# Side chains at the interface of a DecR minibinder

A phenylalanine on a strand of DecR, a bacterial DNA-binding transcriptional activator, offers a binder two things: an aromatic ring to pack against and a backbone open to hydrogen bonding. We examine variants of an 82-residue minibinder directed at the surface around it. All structures and effects here come from comparing computed models, and none is measured.

Target sequence: MSDADLAPAVLDASRRLDAIDRKILTVLQDDASLSVAEIGDRVGLSSTPCWKRIQRLEAEGIILRRVALVDQNKIGLGITVFVSVESGDHSDAWLKKFANAVSAMPEVMEFYRMAGDVDYMLRVVVADMQNYDVFYKKLISAVALKNVTSRFAMEKIKSVTALPVPTLNPA

Starting binder sequence: MKIILKLGDPFAKYLEEAFDEVYRIVERAANRGEDIEVIVEYAGKNKDYMKLFYEFHKFQNKAWRAFKDLGIPQSFRLKIKR

A model of the two together, with the target as the first chain:
């Protein structure tokens, strides 16, 4: 099978990351507190070449930043709401105003423009229904909205940050 | 079973009673093994939604806890029309 049979985007991604790069990304997404030497041990490199690979991955923007993960329930943010929005106004001016206002709200974890029967989707975290009411009033005051639908998450079955690092060729 | 509960102004006086009645309907449907879909729509002018959010969330949790082990799909939506 020639390389001409593969999608160009798949081939391009494979050429930028080698097997060691993929192991580094997997290790770092699991525990970024490891030293360069510890990462090297896990991926089969000494400290200097491991460090150089990490620095390149950061410089290329493949590694964005390192953060601690926090359990939302243990800090009292026990309510997750998926909020869908139908706007009724599709102008660029309306969108800029809405996006600026929502992006500034600390309760909003994710904010997407949607294809389909709703225009936007927000993932919102709050401590209780009083906090949700306060958030909701901020949302509807920011711009004119047609319909706002709240879907309260009943159970978090899976929520992960580690991305599956793509491979070009199956084993 | 699909239930649409349409609320207007004033809603606070009857809100708890309305959700108790919806719960009884949902309970009977769940015991028959029917899928559960509840949509609450509010189209009034009252902008104090605290009691609505509280009662809707309380109802949703009660139904979820009671029927989750039956393997019945459950969907709950609160839609506020502007």
């Amino acid at each position: 099978m020639s390389d001409a049979d593969l999608a160009p985007a798949v081939l391009d991604a494979s050429r930028r990351l080698d097997a060691i790069d993929r192991k580094i990304l997997t290790v770092l997404q699991d525990d970024a507190s490891l030293s360069v030497a510890e990462i090297g041990d896990r991926v089969g490199l000494s400290s200097t070449p491991c460090w150089k690979r990490i620095q390149r991955l950061e410089a290329e923007g493949i590694i964005l930043r390192r953060v601690a993960l926090v359990d939302q329930n243990k800090i009292g943010l026990g309510i997750t709401v998926f909020v869908s929005v139908e706007s009724g106004d599709h102008s660029d001016a309306w969108l800029k105003k809405f996006a600026n206002a929502v992006s500034a709200m600390p309760e909003v974890m994710e904010f997407y423009r949607m294809a389909g029967d709703v225009d936007y989707m927000l993932r919102v975290v709050v401590a209780d229904m009083q906090n949700y009411d306060v958030f909701y009033k901020k949302l509807i005051s920011a711009v004119a909205l047609k319909n706002v639908t709240s879907r309260f998450a009943m159970e978090k079955i899976k929520s992960v940050t580690a991305l599956p690092v793509p491979t070009l060729n199956p084993a | 079973m699909k239930i649409i509960l349409k609320l207007g102004d004033p809603f606070a006086k009857y809100l708890e009673e309305a959700f108790d009645e919806v719960y009884r309907i949902v309970e009977r449907a769940a015991n028959r093994g029917e899928d559960i879909e509840v949509i609450v729509e509010y189209a009034g002018k009252n902008k104090d939604y605290m009691k609505l959010f509280y009662e809707f969330h309380k109802f949703q949790n009660k139904a979820w806890r009671a029927f989750k082990d039956l393997g019945i799909p459950q969907s709950f939506r609160l839609k506020i029309k502007r």

The binder's second helix lays Phe56, His57 and Gln60 against that phenylalanine, target Phe152, while its Tyr49, Met50 and Phe53 cover a target helix between Met129 and Ile140. The binder's third strand and final residue pair with the target backbone at Ser150, Val148 and Lys146. Each trial mutates the best binder so far, called the parent sequence.

## 1. Positions 53 and 76

Mutating phenylalanine 53 to alanine and phenylalanine 76 to glycine is predicted to be strongly deleterious. In the parent, Phe53 contacts target Met129, Tyr132, Asp133 and Tyr136, and Phe76 meets target Met154. The variant cannot be placed reliably, but removing two rings probably sacrifices much buried surface.

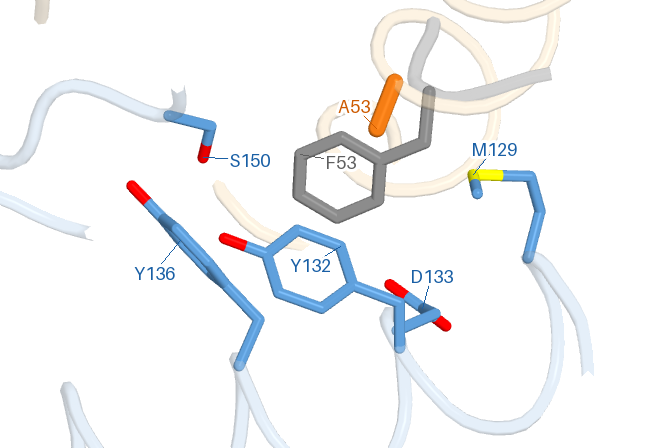
Phenylalanine 53 (gray) to alanine (orange), overlaid on the parent pose beside target Met129, Tyr132, Asp133 and Tyr136 (blue). These views use one predicted model apiece and draw its polar contacts as dashes; a bond that most other predictions lack is treated as absent in the text.

## 2. Positions 49 and 60

Tyrosine 49 to histidine with glutamine 60 to serine is heavily disfavored by the calculation. Tyr49 normally covers target Tyr136 and Ile140, while Gln60 hydrogen-bonds to the backbone of target Phe152. The shorter replacements may not reach these partners, though no dependable pose confirms this.

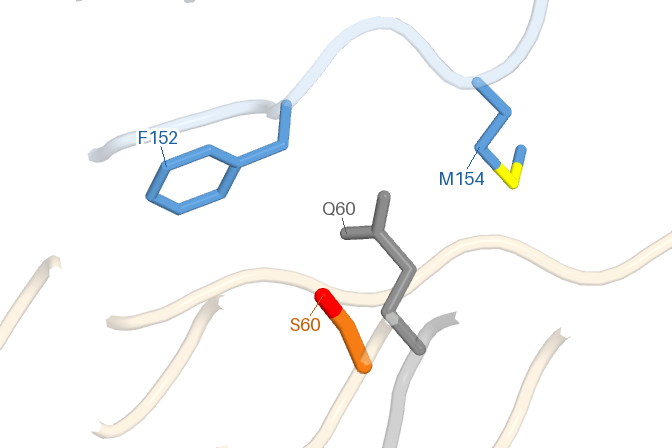
Glutamine 60 to serine, overlaid on the parent pose near target Phe152 and Met154.

## 3. Positions 47, 50 and 57

With lysine 47 to proline, methionine 50 to histidine and histidine 57 to phenylalanine, the binder is predicted to bind much more weakly. Loop residue Lys47 only grazes the target, whereas Met50 lies against target Gln130 and Asp133, and His57 against target Met129 and Phe152. The new arrangement is uncertain, and no single mutation can be blamed.

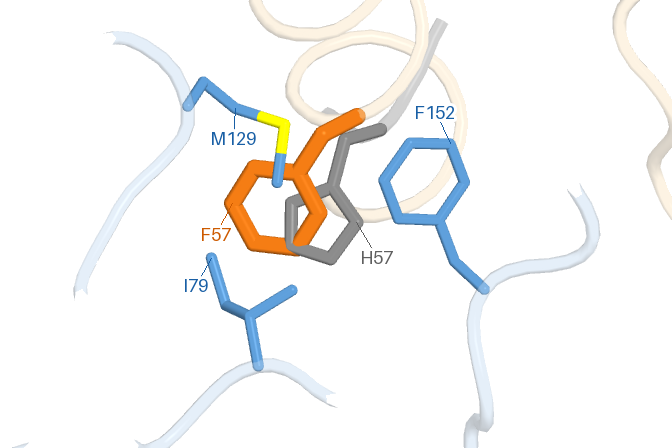
Histidine 57 to phenylalanine, overlaid on the parent pose near target Ile79, Met129 and Phe152.

## 4. Positions 54 and 60

Changing tyrosine 54 to phenylalanine and glutamine 60 to tyrosine is predicted to destabilize the complex. Tyr54 has only marginal contact with target Met129. A bulky ring at 60 may fail to reproduce glutamine's hydrogen bond to the target backbone, but the model is too uncertain to tell.

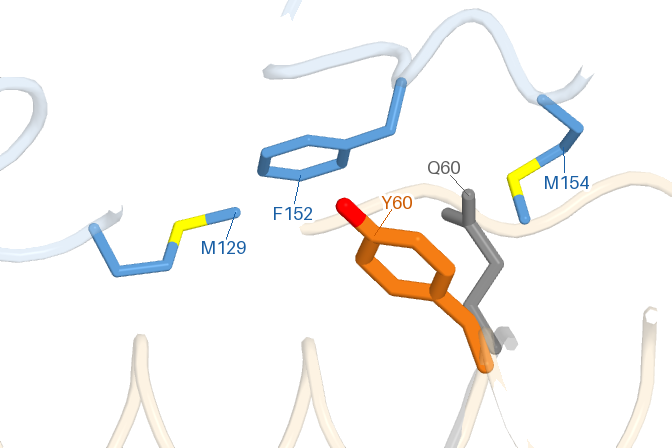
Glutamine 60 to tyrosine, with target Met129, Phe152 and Met154.

## 5. Positions 81 and 82

Lysine 81 to phenylalanine with arginine 82 to histidine gives a variant predicted to bind much more tightly. Phe81 rests on target Asn147, which lysine hardly reached. His82 gives up target Leu145 but packs against and hydrogen-bonds to Tyr136, retaining the Ile140 contact and the backbone bond to Lys146. Binder Phe76 loses its packing with target Met154.

Closer packing, or less positive charge near target Lys146, could explain the gain. Both mutations enter the parent sequence.

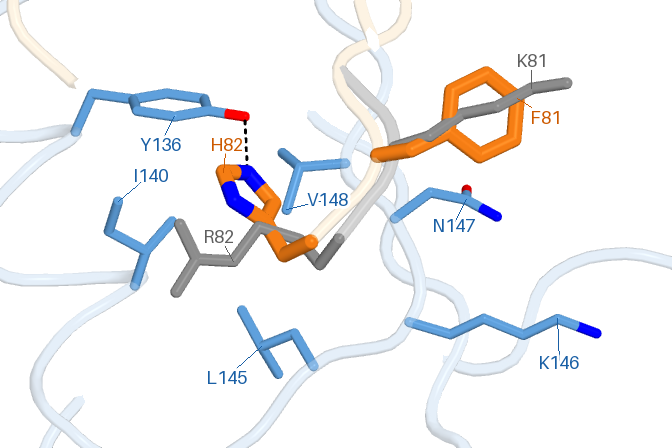
Arginine 82 to histidine and lysine 81 to phenylalanine, with target Tyr136, Ile140, Lys146 and Asn147.

## 6. Positions 76 and 82

Phenylalanine 76 to tryptophan with histidine 82 to leucine is disfavored by the calculation. Either ring at 76 merely brushes the target. Leu82 keeps target Ile140 but loses both interactions with Tyr136, and binder Phe53 loses contact with target Met129. Either loss may contribute.

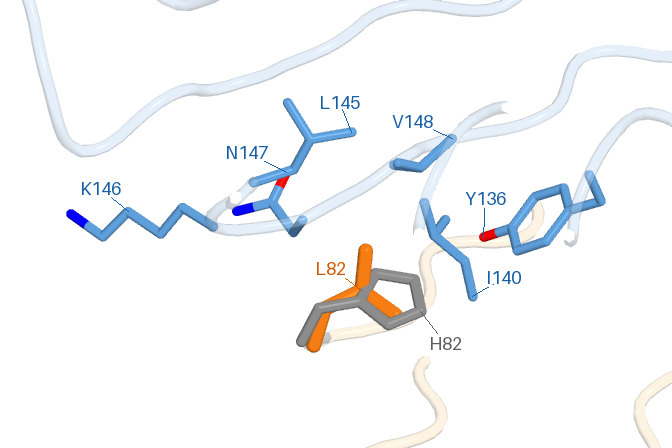
Histidine 82 to leucine, with target Tyr136, Ile140 and Lys146.

## 7. Positions 54, 77 and 80

Together, tyrosine 54 to valine, arginine 77 to glutamine and isoleucine 80 to glutamine are predicted to be neutral. Val54 still touches target Met129, and Gln80 preserves the contacts with target Tyr136 and Val148. Gln77 replaces a like-charge pairing with a hydrogen bond to target Arg151. Gains and costs may cancel, and the parent sequence stays.

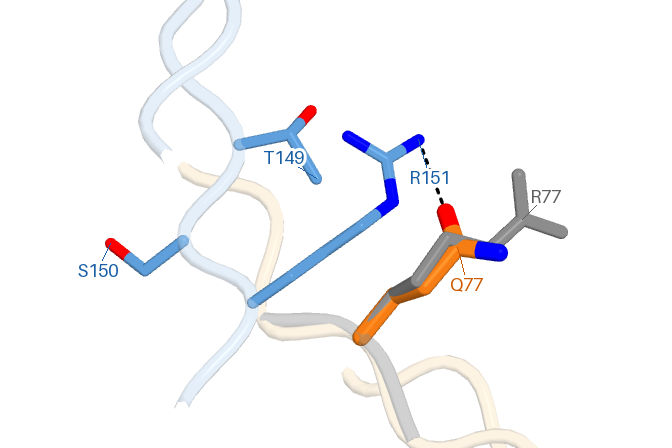
Arginine 77 to glutamine, with target Thr149, Ser150 and Arg151.

## 8. Positions 56 and 57

After phenylalanine 56 to tryptophan and histidine 57 to methionine, the binder is predicted to bind more weakly. Both new side chains still meet target Phe152, but binder Gln60 loses its hydrogen bond to that residue's backbone. Repacking around the ring may disturb this neighboring polar contact.

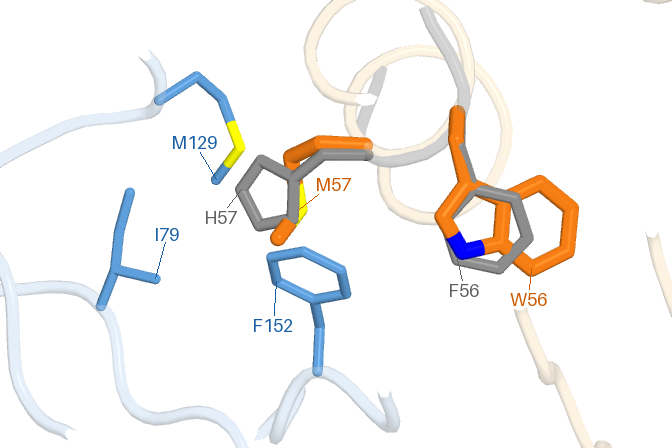
Histidine 57 to methionine and phenylalanine 56 to tryptophan, with target Ile79, Met129 and Phe152.

## 9. Positions 53 and 76

Mutating phenylalanine 53 to tyrosine and phenylalanine 76 to threonine is predicted to destabilize the complex severely. No trustworthy pose results. An added hydroxyl may fit poorly among the four target residues around Phe53. Alternatively, Phe76, now scarcely touching the target, may support the binder's own fold.

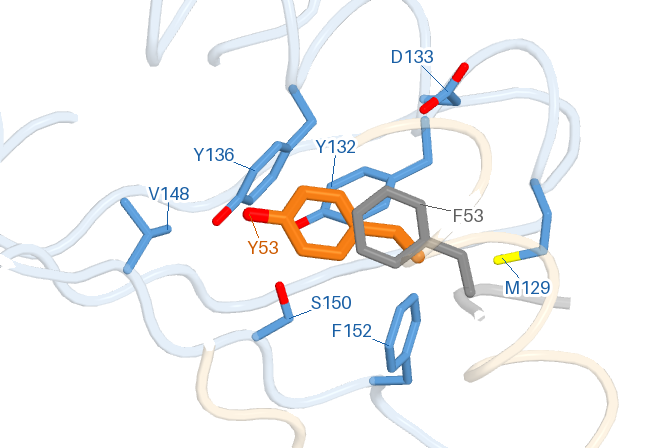
Phenylalanine 53 to tyrosine, overlaid on the parent pose near target Met129, Tyr132, Asp133 and Tyr136.

## 10. Positions 50 and 82

Methionine 50 to serine with histidine 82 to leucine is predicted to be highly deleterious. The parent uses Met50 against target Asp133 and His82 against target Tyr136. Loosening two holds on one helix is a plausible cause, although the variant's contacts are unresolved.

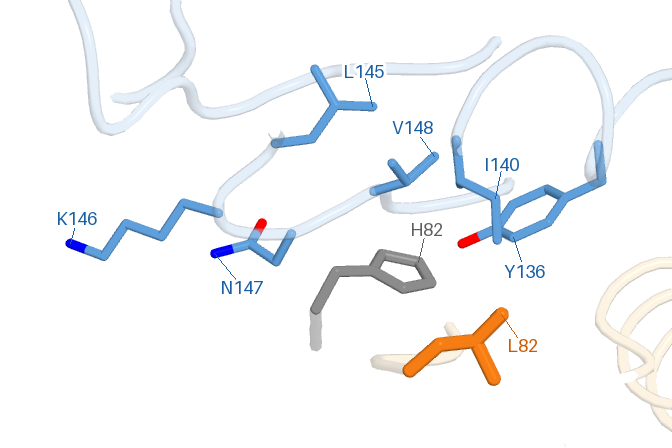
Histidine 82 to leucine, overlaid on the parent pose near target Tyr136 and Ile140.

## 11. Positions 50 and 77

Methionine 50 to leucine with arginine 77 to serine is predicted to be beneficial. Leu50 loses a backbone hydrogen bond to target Asp133 but extends its packing from that residue to Met129 and Gln130. Ser77 lets go of target Thr149 and touches Arg151 without bringing a like charge. Broader packing and reduced repulsion may both help, and both mutations are carried forward.

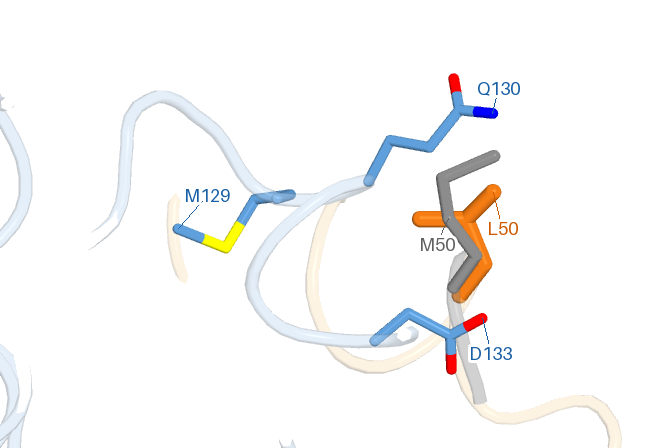
Methionine 50 to leucine, with target Met129, Gln130 and Asp133.

## 12. Positions 76 and 80

Phenylalanine 76 to glutamate with isoleucine 80 to leucine is strongly disfavored by the calculation. Ile80 sits against target Tyr136 and pairs with the backbone of Val148, while Phe76 is peripheral. Both replacements have lower strand propensity, which might unsettle the pairing, but there is no reliable structure to check.

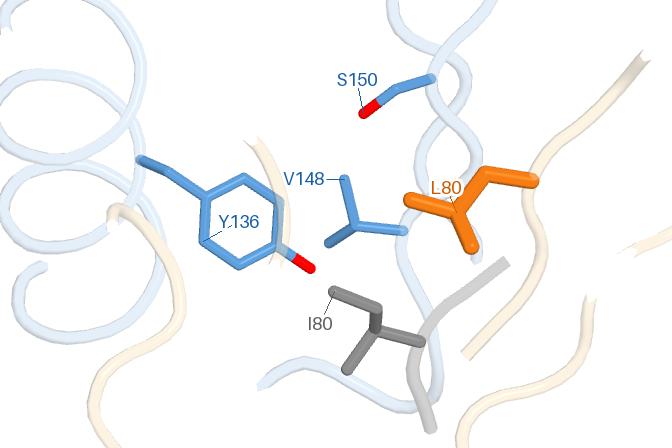
Isoleucine 80 to leucine, overlaid on the parent pose near target Tyr136, Val148 and Ser150.

## 13. Positions 13, 61 and 82

Lysine 13 to glutamate, asparagine 61 to threonine and histidine 82 to leucine leave predicted binding about unchanged. Position 13 has no consistent target contact, and Thr61 meets target Met154 as asparagine did. Leu82 again loses target Tyr136 but here gains Leu145, perhaps in compensation. The parent sequence is retained.

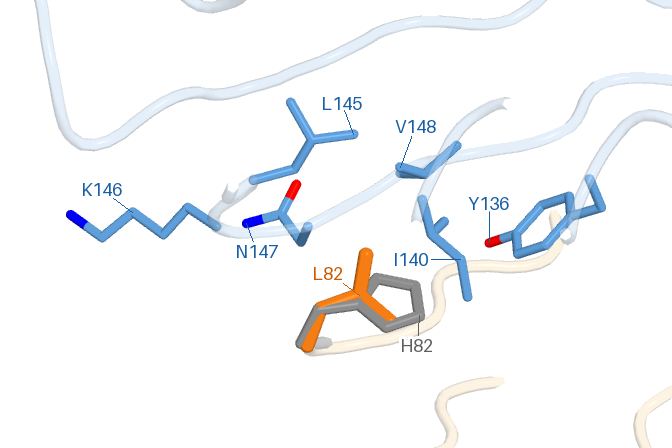
Histidine 82 to leucine, with target Tyr136, Ile140 and Leu145.

## 14. Positions 53, 77 and 79

A variant carrying phenylalanine 53 to asparagine, serine 77 to tyrosine and lysine 79 to glutamine is predicted to bind far more weakly. Its placement is uncertain. A small amide is probably a poor substitute for the ring at 53, but the other mutations, facing target Arg151, Asn147 and Thr149, could also matter.

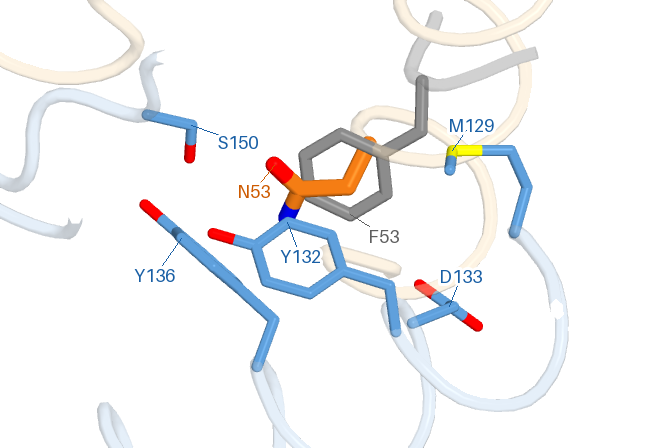
Phenylalanine 53 to asparagine, overlaid on the parent pose near target Met129, Tyr132, Asp133 and Tyr136.

## 15. Positions 80 and 82

Isoleucine 80 to methionine with histidine 82 to serine is predicted to be deleterious. Met80 keeps isoleucine's contacts. Ser82 hydrogen-bonds to the backbone of target Leu145 but leaves Tyr136 and Ile140, while binder Tyr49 picks up target Lys137. The new contacts apparently do not repay the lost packing.

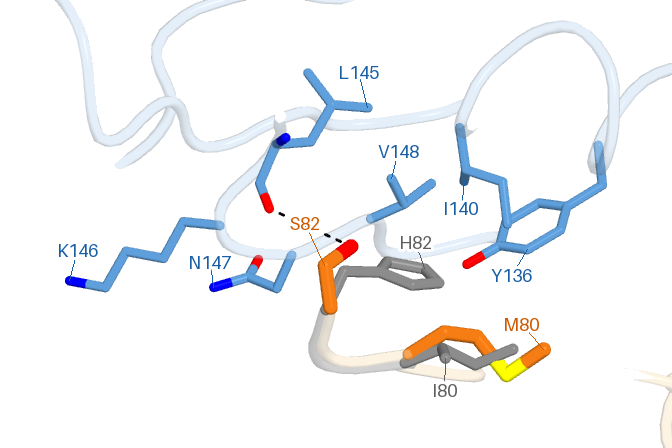
Histidine 82 to serine and isoleucine 80 to methionine, with target Tyr136, Ile140, Leu145 and Val148.

## 16. Positions 57, 61 and 77

Histidine 57 to tyrosine, asparagine 61 to threonine and serine 77 to alanine are together predicted to stabilize the complex. Tyr57 keeps target Met129 and Phe152 and also reaches target Ile79. Thr61 and Ala77 preserve the contacts with target Met154 and Arg151, respectively. The larger ring offers a plausible explanation, though it is not tested alone. All three join the parent sequence.

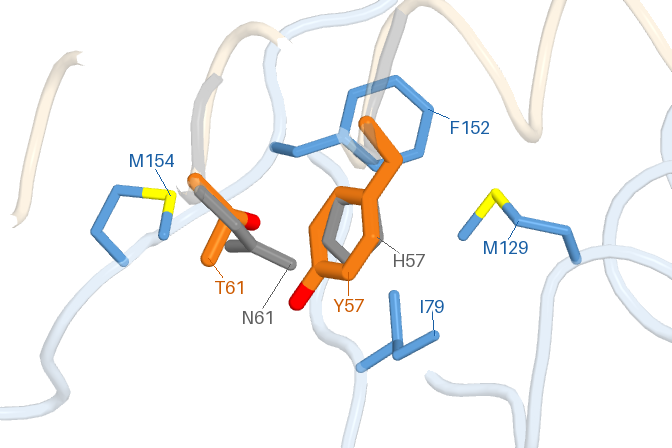
Histidine 57 to tyrosine and asparagine 61 to threonine, with target Ile79, Met129, Phe152 and Met154.

## 17. Positions 50 and 78

With leucine 50 to asparagine and leucine 78 to serine, much weaker binding is predicted. Leu50 covers target Met129, Gln130 and Asp133, and Leu78 pairs with the backbone of target Ser150. The variant has no well-defined pose, but small polar side chains may weaken both the helix packing and the support for the strand.

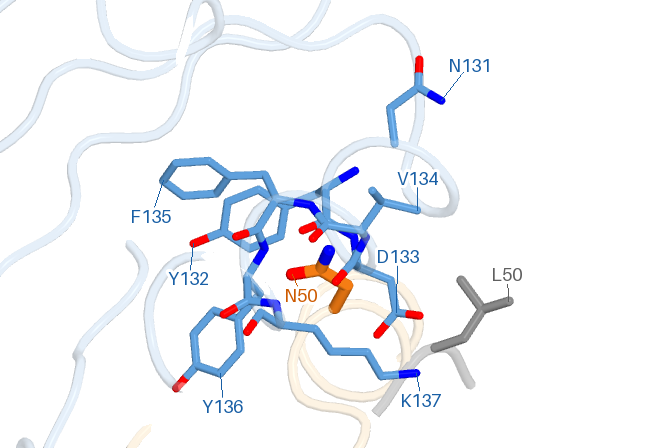
Leucine 50 to asparagine, overlaid on the parent pose near target Tyr132, Asp133 and Tyr136.

## What DecR asks of a binder

The best design is that of trial 16, predicted to bind much more tightly than the start. It differs by Leu50, Tyr57, Thr61, Ala77, Phe81 and His82.

Final binder sequence: MKIILKLGDPFAKYLEEAFDEVYRIVERAANRGEDIEVIVEYAGKNKDYLKLFYEFYKFQTKAWRAFKDLGIPQSFALKIFH

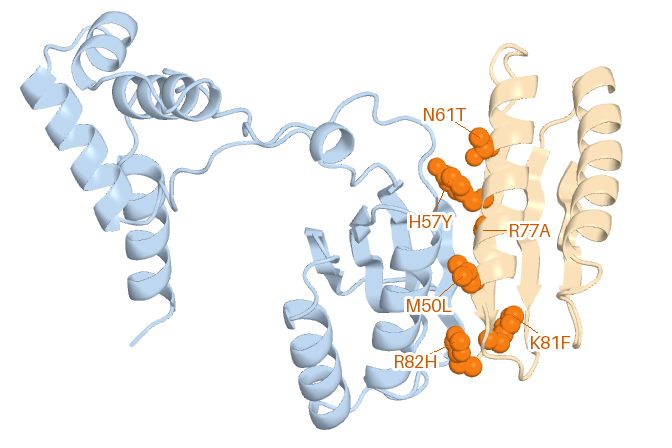
The final complex, with the target pale blue, the binder pale orange and side chains that differ from the start as orange spheres.

On the binder's helix, the predictions favor a largely hydrophobic face. Tyr49, Leu50 and Phe53 cover the target helix, Phe56 and Tyr57 meet target Phe152, and Trp64, never varied, lies over target Met154. Within this face, Gln60 supplies an amide long enough to bond to the target backbone.

Along the strand, they favor backbone pairing through binder Leu78, Ile80 and His82, with a small uncharged residue at 77 opposite target Arg151 and an aromatic ring at 81. Histidine at 82 offers both packing and a hydrogen bond to target Tyr136, although leucine is tolerated in one combination.

The combinations to avoid include those that replace Phe53, Gln60 or Phe76, or put a polar residue at 50. Every trial changes several residues at once, so these preferences for individual positions remain inferences.